The target is an RcnB family protein from Phenylobacterium sp., and the sequence studied may be a single domain of it. The site combines proline-rich loops, neighboring strands and the N-terminus. The binder is a 112-residue nanobody, numbered sequentially rather than by an antibody scheme.

Target sequence: APQHWQAGRSPTVFQSQARFHAGGYRPPQGYYARSWGYGQFLPRTWFARNYWLSDFLDFGLPYPPPGFTWVRVGPDALMIDQYSGRIVQVVRGIFW

Starting nanobody: EVQLVESGGGLVQAGGSLRLSCVASGIIISYNTLAWYRQPPGNERDWVATIIGPYTIYADSVKGRFTVSRDNAKNTLYLQMNSLEPEDTATYYCWDATRAIWGQGTLVTVSS

A model of the two together, with the target as the first chain:
């Protein structure tokens, strides 16, 4: 993991020690504060293309494997299967 | 300094098995996204598999035949290759997804 991440309760959930101001974020309809975790599935509207973090390198996020992407959900970055929304990695508190 | 060193390549007959190793230094593999790639002779590097914590993802061409694992105590990533076919002939590379760092590669040759 990047030097600004701390491991959480599992090897797939990290707490970011660095915070980035990434403007232009509009939460999806029906958004509420929730801690998404490994193995859960995001609803389809929550990983629409406008939530994809194409600039993930700017935030120190690792390259996703083919078929996966980073998405922003509130203050968090989640690596997901781009077709199903299945969450395989979570970095909490990386945005403000 | 981050280094990745692959080993375990060699000559094997079709249908055989090999286990490749990638020893990491300067990073802790349990905290990092790591991948195996391969470069067949005269071709570009192709993605083989990625490991993210307990989650593993494989290219369709190797799914069911190859298994990625790691030994955190040895800071080592493994690729178990079974049911090898001549088209698996390639130099195999370990890759760190965070820093985009490659190992030197290990050659696997599968004879018919």
């Amino acid at each position: 993991a990047p030097q600004h991440w701390q491991a959480g309760r599992s090897p797939t959930v990290f707490q970011s020690q660095a915070r980035f101001h990434a403007g232009g974020y509009r939460p999806p309809q029906g958004y509420y504060a929730r801690s998404w975790g490994y193995g859960q599935f995001l609803p389809r509207t929550w990983f629409a293309r406008n939530y994809w973090l194409s600039d993930f390198l700017d935030f120190g996020l690792p390259y996703p494997p083919p078929g996966f992407t980073w998405v922003r959900v509130g203050p968090d970055a989640l690596m997901i299967d781009q077709y199903s929304g299945r969450i395989v990695q979570v970095v909490r508190g990386i945005f403000w | 300094e981050v280094q990745l060193v692959e080993s375990g390549g060699g000559l094997v007959q079709a249908g055989g098995s090999l286990r490749l190793s990638c020893v990491a230094s300067g990073i802790i593999i349990s905290y990092n996204t790591l991948a195996w790639y391969r470069q067949p002779p005269g071709n570009e590097r192709d993605w083989v598999a990625t490991i993210i914590g307990p989650y593993t993802i494989y290219a369709d061409s190797v799914k069911g035949r190859f298994t990625v694992s790691r030994d955190n105590a040895k800071n080592t990533l493994y690729l178990q290759m079974n049911s090898l076919e001549p088209e698996d002939t390639a130099t195999y590379y370990c890759w760190d997804a965070t820093r985009a760092i490659w190992g030197q590669g290990t050659l696997v040759t599968v004879s018919s």

All structures and outcomes are computed, with no laboratory measurement behind them. In the starting model, the nanobody's CDR1 meets target A1, CDR2 lies across a largely nonpolar surface that includes target Y38, P65 and F68, and CDR3 runs alongside target Y63. Every replacement is made in the binder, and each variant is compared with the reference, the best design up to that point.

The first variant carries I57L in CDR2, where the isoleucine rests against target P65 and F68. It ranks lower than the starting design. Leucine reaches the same residues, but binder I52 loses target P65 and binder Y55 loses target F68, while binder P54 picks up target P11. Moving the side-chain branch away from the backbone may disturb the packing of the surrounding loop.

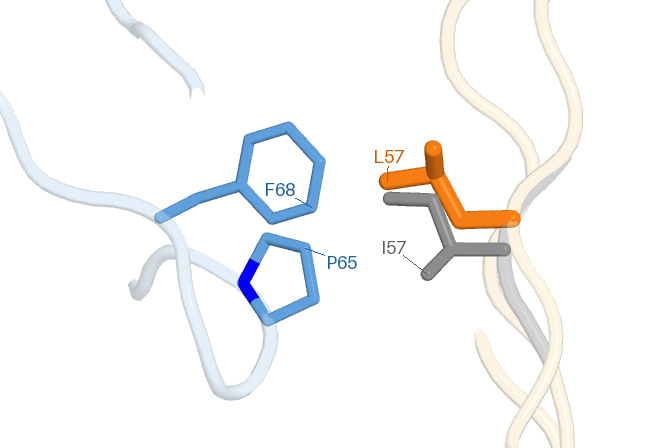
Binder replacement I57L beside target P65 and F68, with the old side chain in gray, the new one in orange and target residues in blue. Each close-up shows one of several predicted models, with close polar atoms joined by dashes; only those that persist from model to model count as bonds in the text.

Y55E replaces a CDR2 tyrosine that lies against target Y38, F68 and V88. The change is predicted to improve binding, and this variant becomes the reference. Glutamate still touches target Y38 and V88, and it adds a hydrogen bond to Y38 and a salt bridge with R86. These polar interactions apparently outweigh the lost ring contact with F68, along with the loss of contacts from binder I57 to target P65 and from binder T98 to target P2.

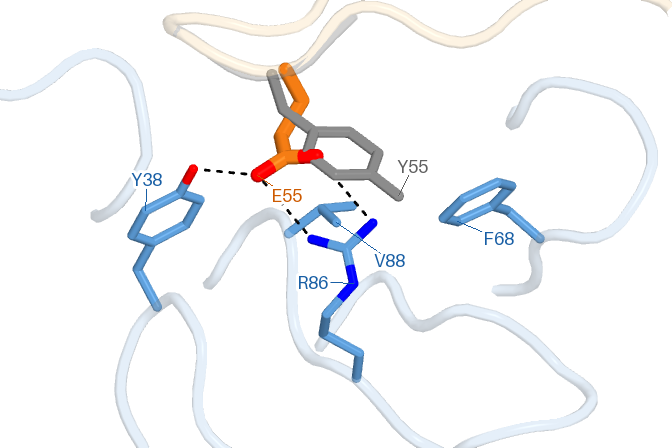
Binder replacement Y55E with target Y38, F68, R86 and V88.

Y31H, E55S and A97P are tested together, one in each CDR. Binder Y31 only grazes target G8 and F14, E55 holds target Y38 and R86, and A97 lies against target Y63 with a hydrogen bond between their backbones. The variant ranks far lower, and no reliable binding pose emerges. Serine cannot form the salt bridge and proline has no amide hydrogen to donate, so either could contribute, but their effects cannot be separated.

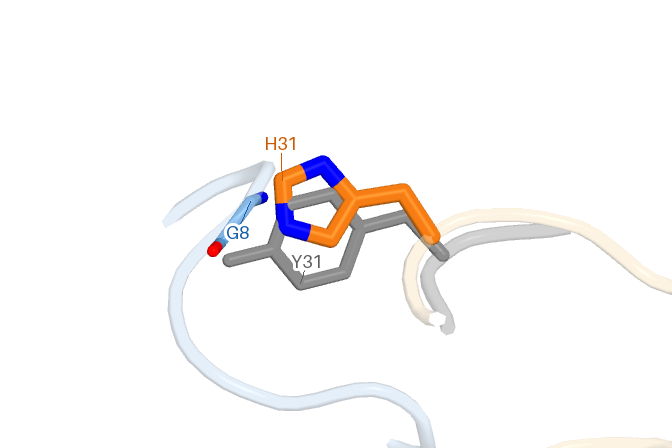
Binder replacement Y31H near target G8, with the variant superimposed on the earlier design's pose.

I57L is next made alone in the E55 reference, where the isoleucine touches only target F68. The replacement is computed to be unfavorable. Leucine keeps F68 and also reaches target P65, so the contacts do not account for the result. An added contact need not mean a better fit.

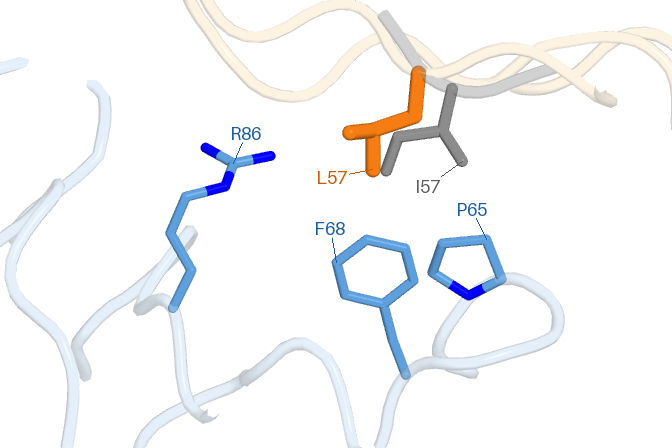
Binder replacement I57L with target P65, F68 and R86.

T50E alters a CDR2 threonine that sits against target P65. It is predicted to impair binding severely, and the complex cannot be modelled with confidence. A likely reason is that a longer, charged side chain must shed water beside a proline ring that offers no compensating partner. Glutamate at position 55, by contrast, has an arginine within reach.

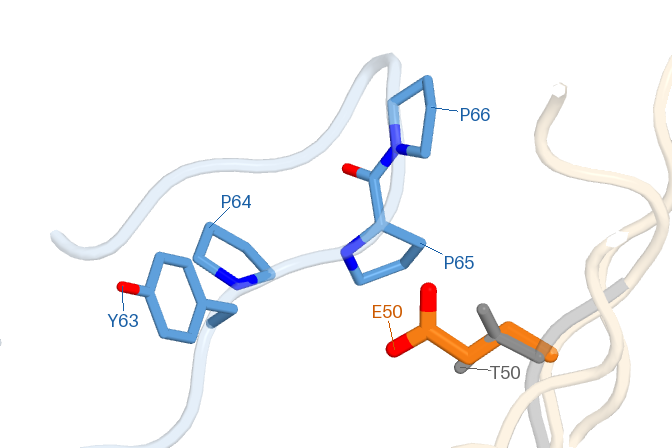
Binder replacement T50E beside target Y63, P64, P65 and P66, overlaid on the earlier design's pose.

P54D, E55Y and I57L together rework CDR2. In the reference, binder P54 contacts target T12 and Y38, E55 bonds to target Y38 and R86, and I57 touches target F68. This combination is predicted to bind worse. D54 touches only target P11, Y55 trades the polar bonds for its original ring packing, and L57 meets target P65 and F68. Binder T33 also loses target P62, while T98 regains target P2. The missing salt bridge and the leucine are both plausible costs, leaving the role of D54 unresolved.

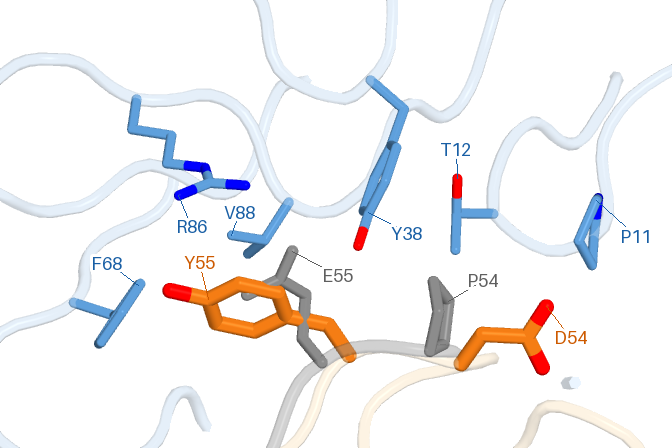
Binder replacements E55Y and P54D with target P11, T12, Y38, F68, R86 and V88.

A97Y enlarges the CDR3 alanine that lies against target Y63 and pairs with its backbone. The variant ranks far below the reference and has no dependable pose. Backbone pairing draws the chains close together, which probably leaves too little room for an aromatic ring.

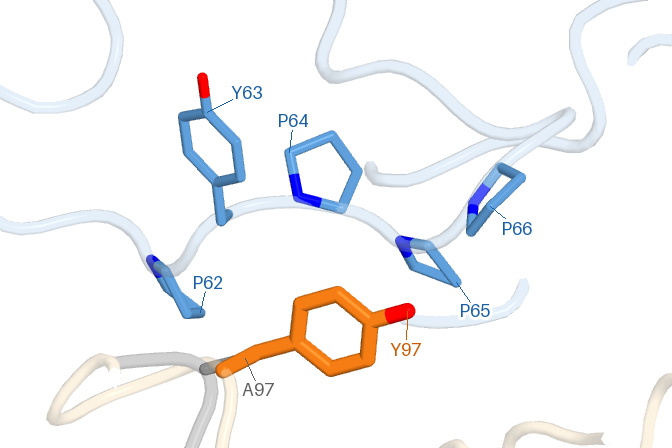
Binder replacement A97Y alongside the target stretch from P62 to P66.

I52W changes a CDR2 isoleucine nestled among target P65, M79 and Q89. It is computed to be strongly unfavorable, with the binder's placement left uncertain. Both side chains are hydrophobic, so the likely problem is shape: the broad, rigid indole may not fit the space that isoleucine occupies.

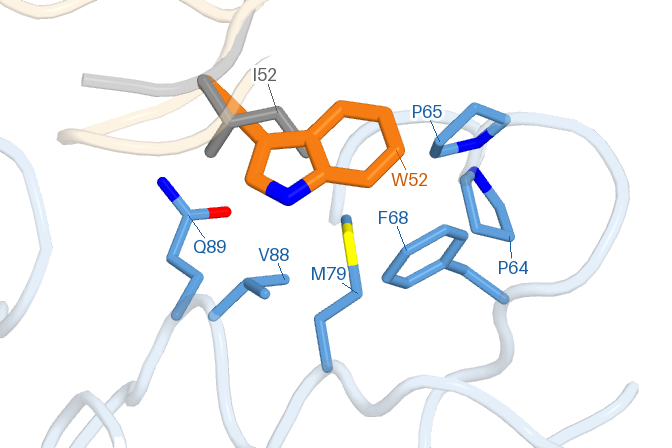
Binder replacement I52W among target P64, P65, F68, M79, V88 and Q89, placed on the earlier design's pose.

Another variant combines Y31S, I57L and T98N. The original residues make light contact with target G8 and F14 (Y31), touch target F68 (I57) and rest on target P62 (T98). The result ranks lower. S31 contacts target F14, and L57 and N98 keep their predecessors' partners, but the binder shifts and its I52 leaves target P65. Since I57L alone is already predicted to impair binding, little can be concluded about the other replacements.

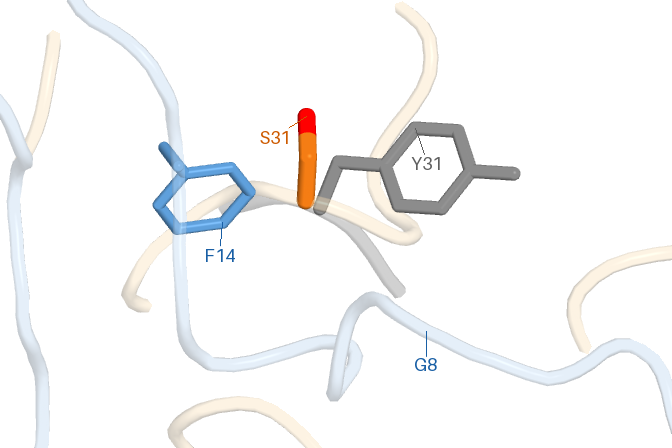
Binder replacement Y31S near target G8 and F14.

S30M and Y31D in CDR1 are joined by P54K in CDR2. Binder S30 brushes target P11, Y31 brushes target G8 and F14, and P54 sits on target T12 and Y38. Predicted binding is essentially unchanged, so the reference stays. M30 finds no consistent partner, whereas D31 touches target R9 and forms a backbone hydrogen bond with target S10. K54 keeps the proline's partners and hydrogen-bonds to T12 through its backbone, while binder A97 loses its packing against target Y63. These positions appear to tolerate quite different chemistry, although gains and losses may cancel.

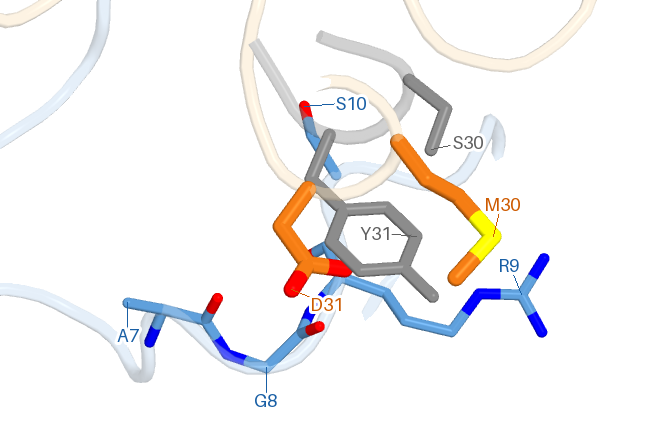
Binder replacements Y31D and S30M with target A7, G8, R9 and S10.

Y31T, G53A and P54I form the next combination. Binder Y31 and G53 have only marginal contacts, the former with target G8 and F14 and the latter with target P11, while P54 covers target T12 and Y38. The variant ranks higher, and all three replacements pass into the new reference. T31 and its neighbor N32 hydrogen-bond to the backbone of target A1. A53 meets target T12, and I54 spans target P11, T12 and Y38. Binder I52 gains target V88 and I57 regains target P65, though E55 no longer packs against V88, nor A97 against target Y63. Fuller CDR2 packing and a secured target N-terminus could both help, but no replacement can be credited individually.

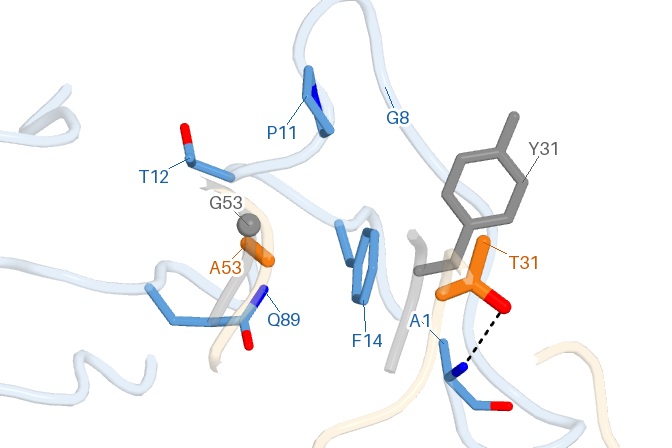
Binder replacements Y31T and G53A with target A1, G8, P11, T12, F14 and Q89.

E55Y on its own restores the starting tyrosine in place of the glutamate that bonds to target Y38 and R86. The variant is predicted to bind far worse and yields no trustworthy pose. This supports the value of the glutamate's polar interactions. The starting design does accommodate tyrosine, so the size of the effect suggests that the remodelled loop either depends more on the salt bridge or has less room for a ring.

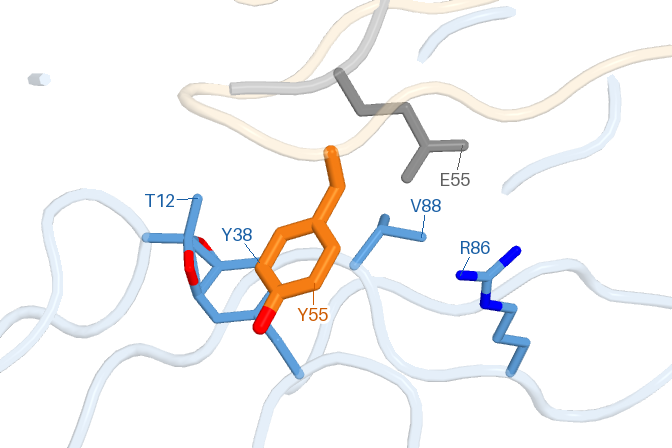
Binder replacement E55Y with target T12, Y38, R86 and V88.

T31V, T33W and I54W replace binder residues that respectively bond to target A1, touch target P62, and cover target P11, T12 and Y38. Together they are computed to be unfavorable. W33 reaches widely, to target W5, A7, P62, W70, M79 and Q89. V31 moves to target Q6 and A7, and W54 bonds to the backbone of target S10 and keeps P11 and T12, but not Y38. Binder S30 and A100 gain contacts, yet the bonds to target A1 disappear and binder I52 loses target P65 and Q89. The larger side chains seem to make new contacts at the expense of established ones.

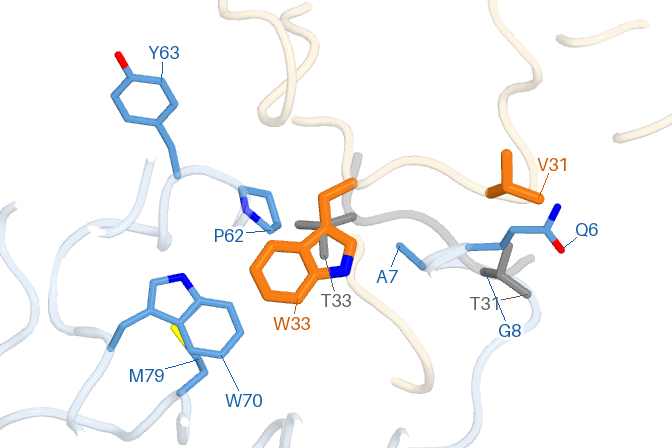
Binder replacements T33W and T31V with target Q6, A7, G8, P62, Y63, W70 and M79.

T31S, T50R and W95Y affect the binder's hydrogen bonding to target A1, its contact with target P65 and its CDR3 packing against target Y63, in that order. The variant ranks much lower, with no well-defined complex. Arginine at position 50 is a reasonable suspect because, like the glutamate tested there, it brings length and charge to a proline surface. The other replacements may also contribute.

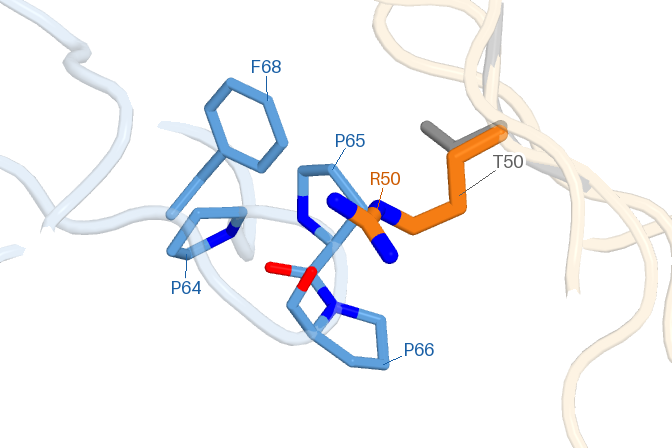
Binder replacement T50R near target P64, P65, P66 and F68, superimposed on the earlier design's pose.

T33D exchanges the CDR1 threonine that touches target P62 for an aspartate. A large loss of binding is predicted, and the pose becomes unreliable. The tryptophan variant retains a pose with much more bulk here, so the likelier difficulty is a charge placed against a largely nonpolar surface.

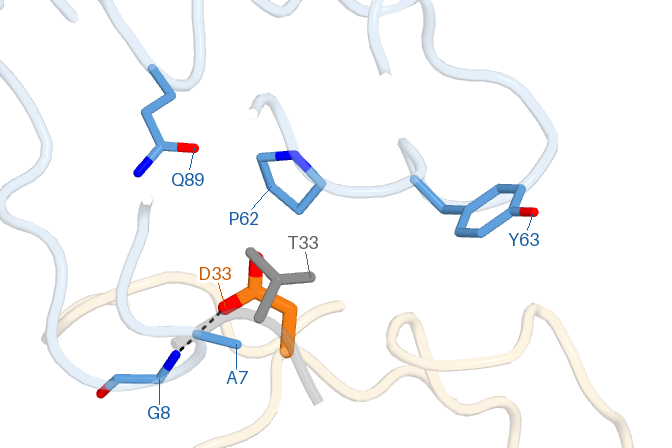
Binder replacement T33D with target A7, G8, P62, Y63 and Q89.

I57L is now applied to the reference containing T31, A53 and I54, in which the isoleucine contacts target P65 and F68. It ranks lower here too. Leucine has the same partners, so the contacts offer no explanation. The consistent result across backgrounds suggests a preference for the β-branched shape of isoleucine.

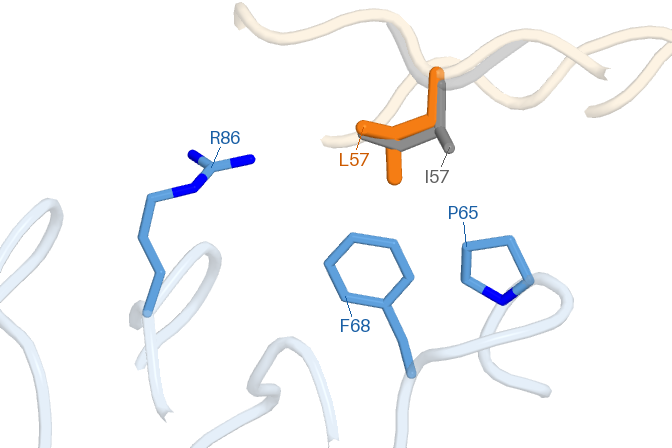
Binder replacement I57L with target P65, F68 and R86.

T50L, A97I and T98L make the binder bulkier and more hydrophobic where T50 meets target P65, A97 pairs with the backbone of target Y63, and T98 touches target P2 and P62. The combination is predicted to impair binding greatly, and no pose is assigned with confidence. Crowding would fit the other results for larger residues at positions 50 and 97, although this variant does not isolate a cause.

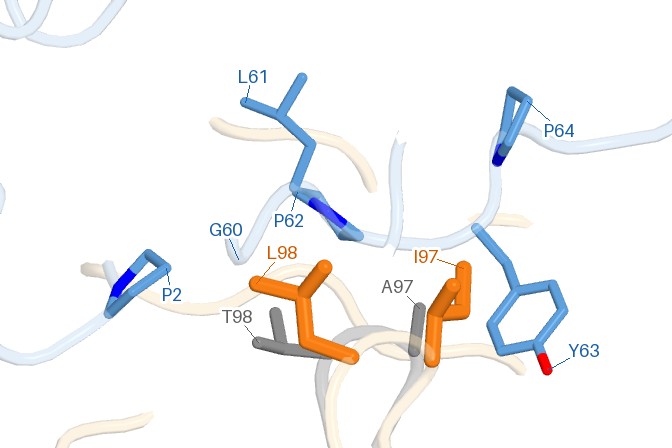
Binder replacements T98L and A97I with target P2 and G60 through P64, overlaid on the earlier design's pose.

The best design overall carries Y31T, G53A, P54I and Y55E. It ranks far higher than the starting nanobody, and its interface is modelled with confidence.

Final nanobody: EVQLVESGGGLVQAGGSLRLSCVASGIIISTNTLAWYRQPPGNERDWVATIIAIETIYADSVKGRFTVSRDNAKNTLYLQMNSLEPEDTATYYCWDATRAIWGQGTLVTVSS

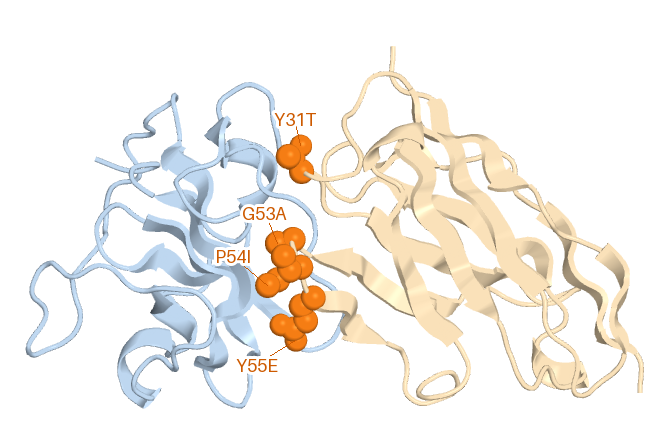
The final complex, with the target in pale blue, the binder in pale orange and the side chains that differ from the start as orange spheres.

For this target, the predictions favor compact, uncharged packing along the loop from P62 to P66, together with an acidic side chain placed near R86. Binder E55 supplies that charge and also hydrogen-bonds to target Y38. Isoleucine is preferred at binder position 52, against target P65, M79, V88 and Q89, and at position 57, against target P65 and F68. Small, neutral binder residues T33, T50 and A97 suit the close approach to target P62, P65 and Y63, with A97 providing a backbone hydrogen bond. Binder W47, W95 and T98 complete the packing on this loop, although none is tested alone. The binder's T31, A53 and I54 are favored as a set, with polar contacts to the target's N-terminus and nonpolar coverage of target P11, T12 and Y38.

The predictions argue against acidic residues at binder positions 33 and 50, large aromatic rings at 52 and 97, leucine at 57 and a return to tyrosine at 55. They favor side chains that fit the available space and preserve the existing polar bonds over those that simply touch more of the target.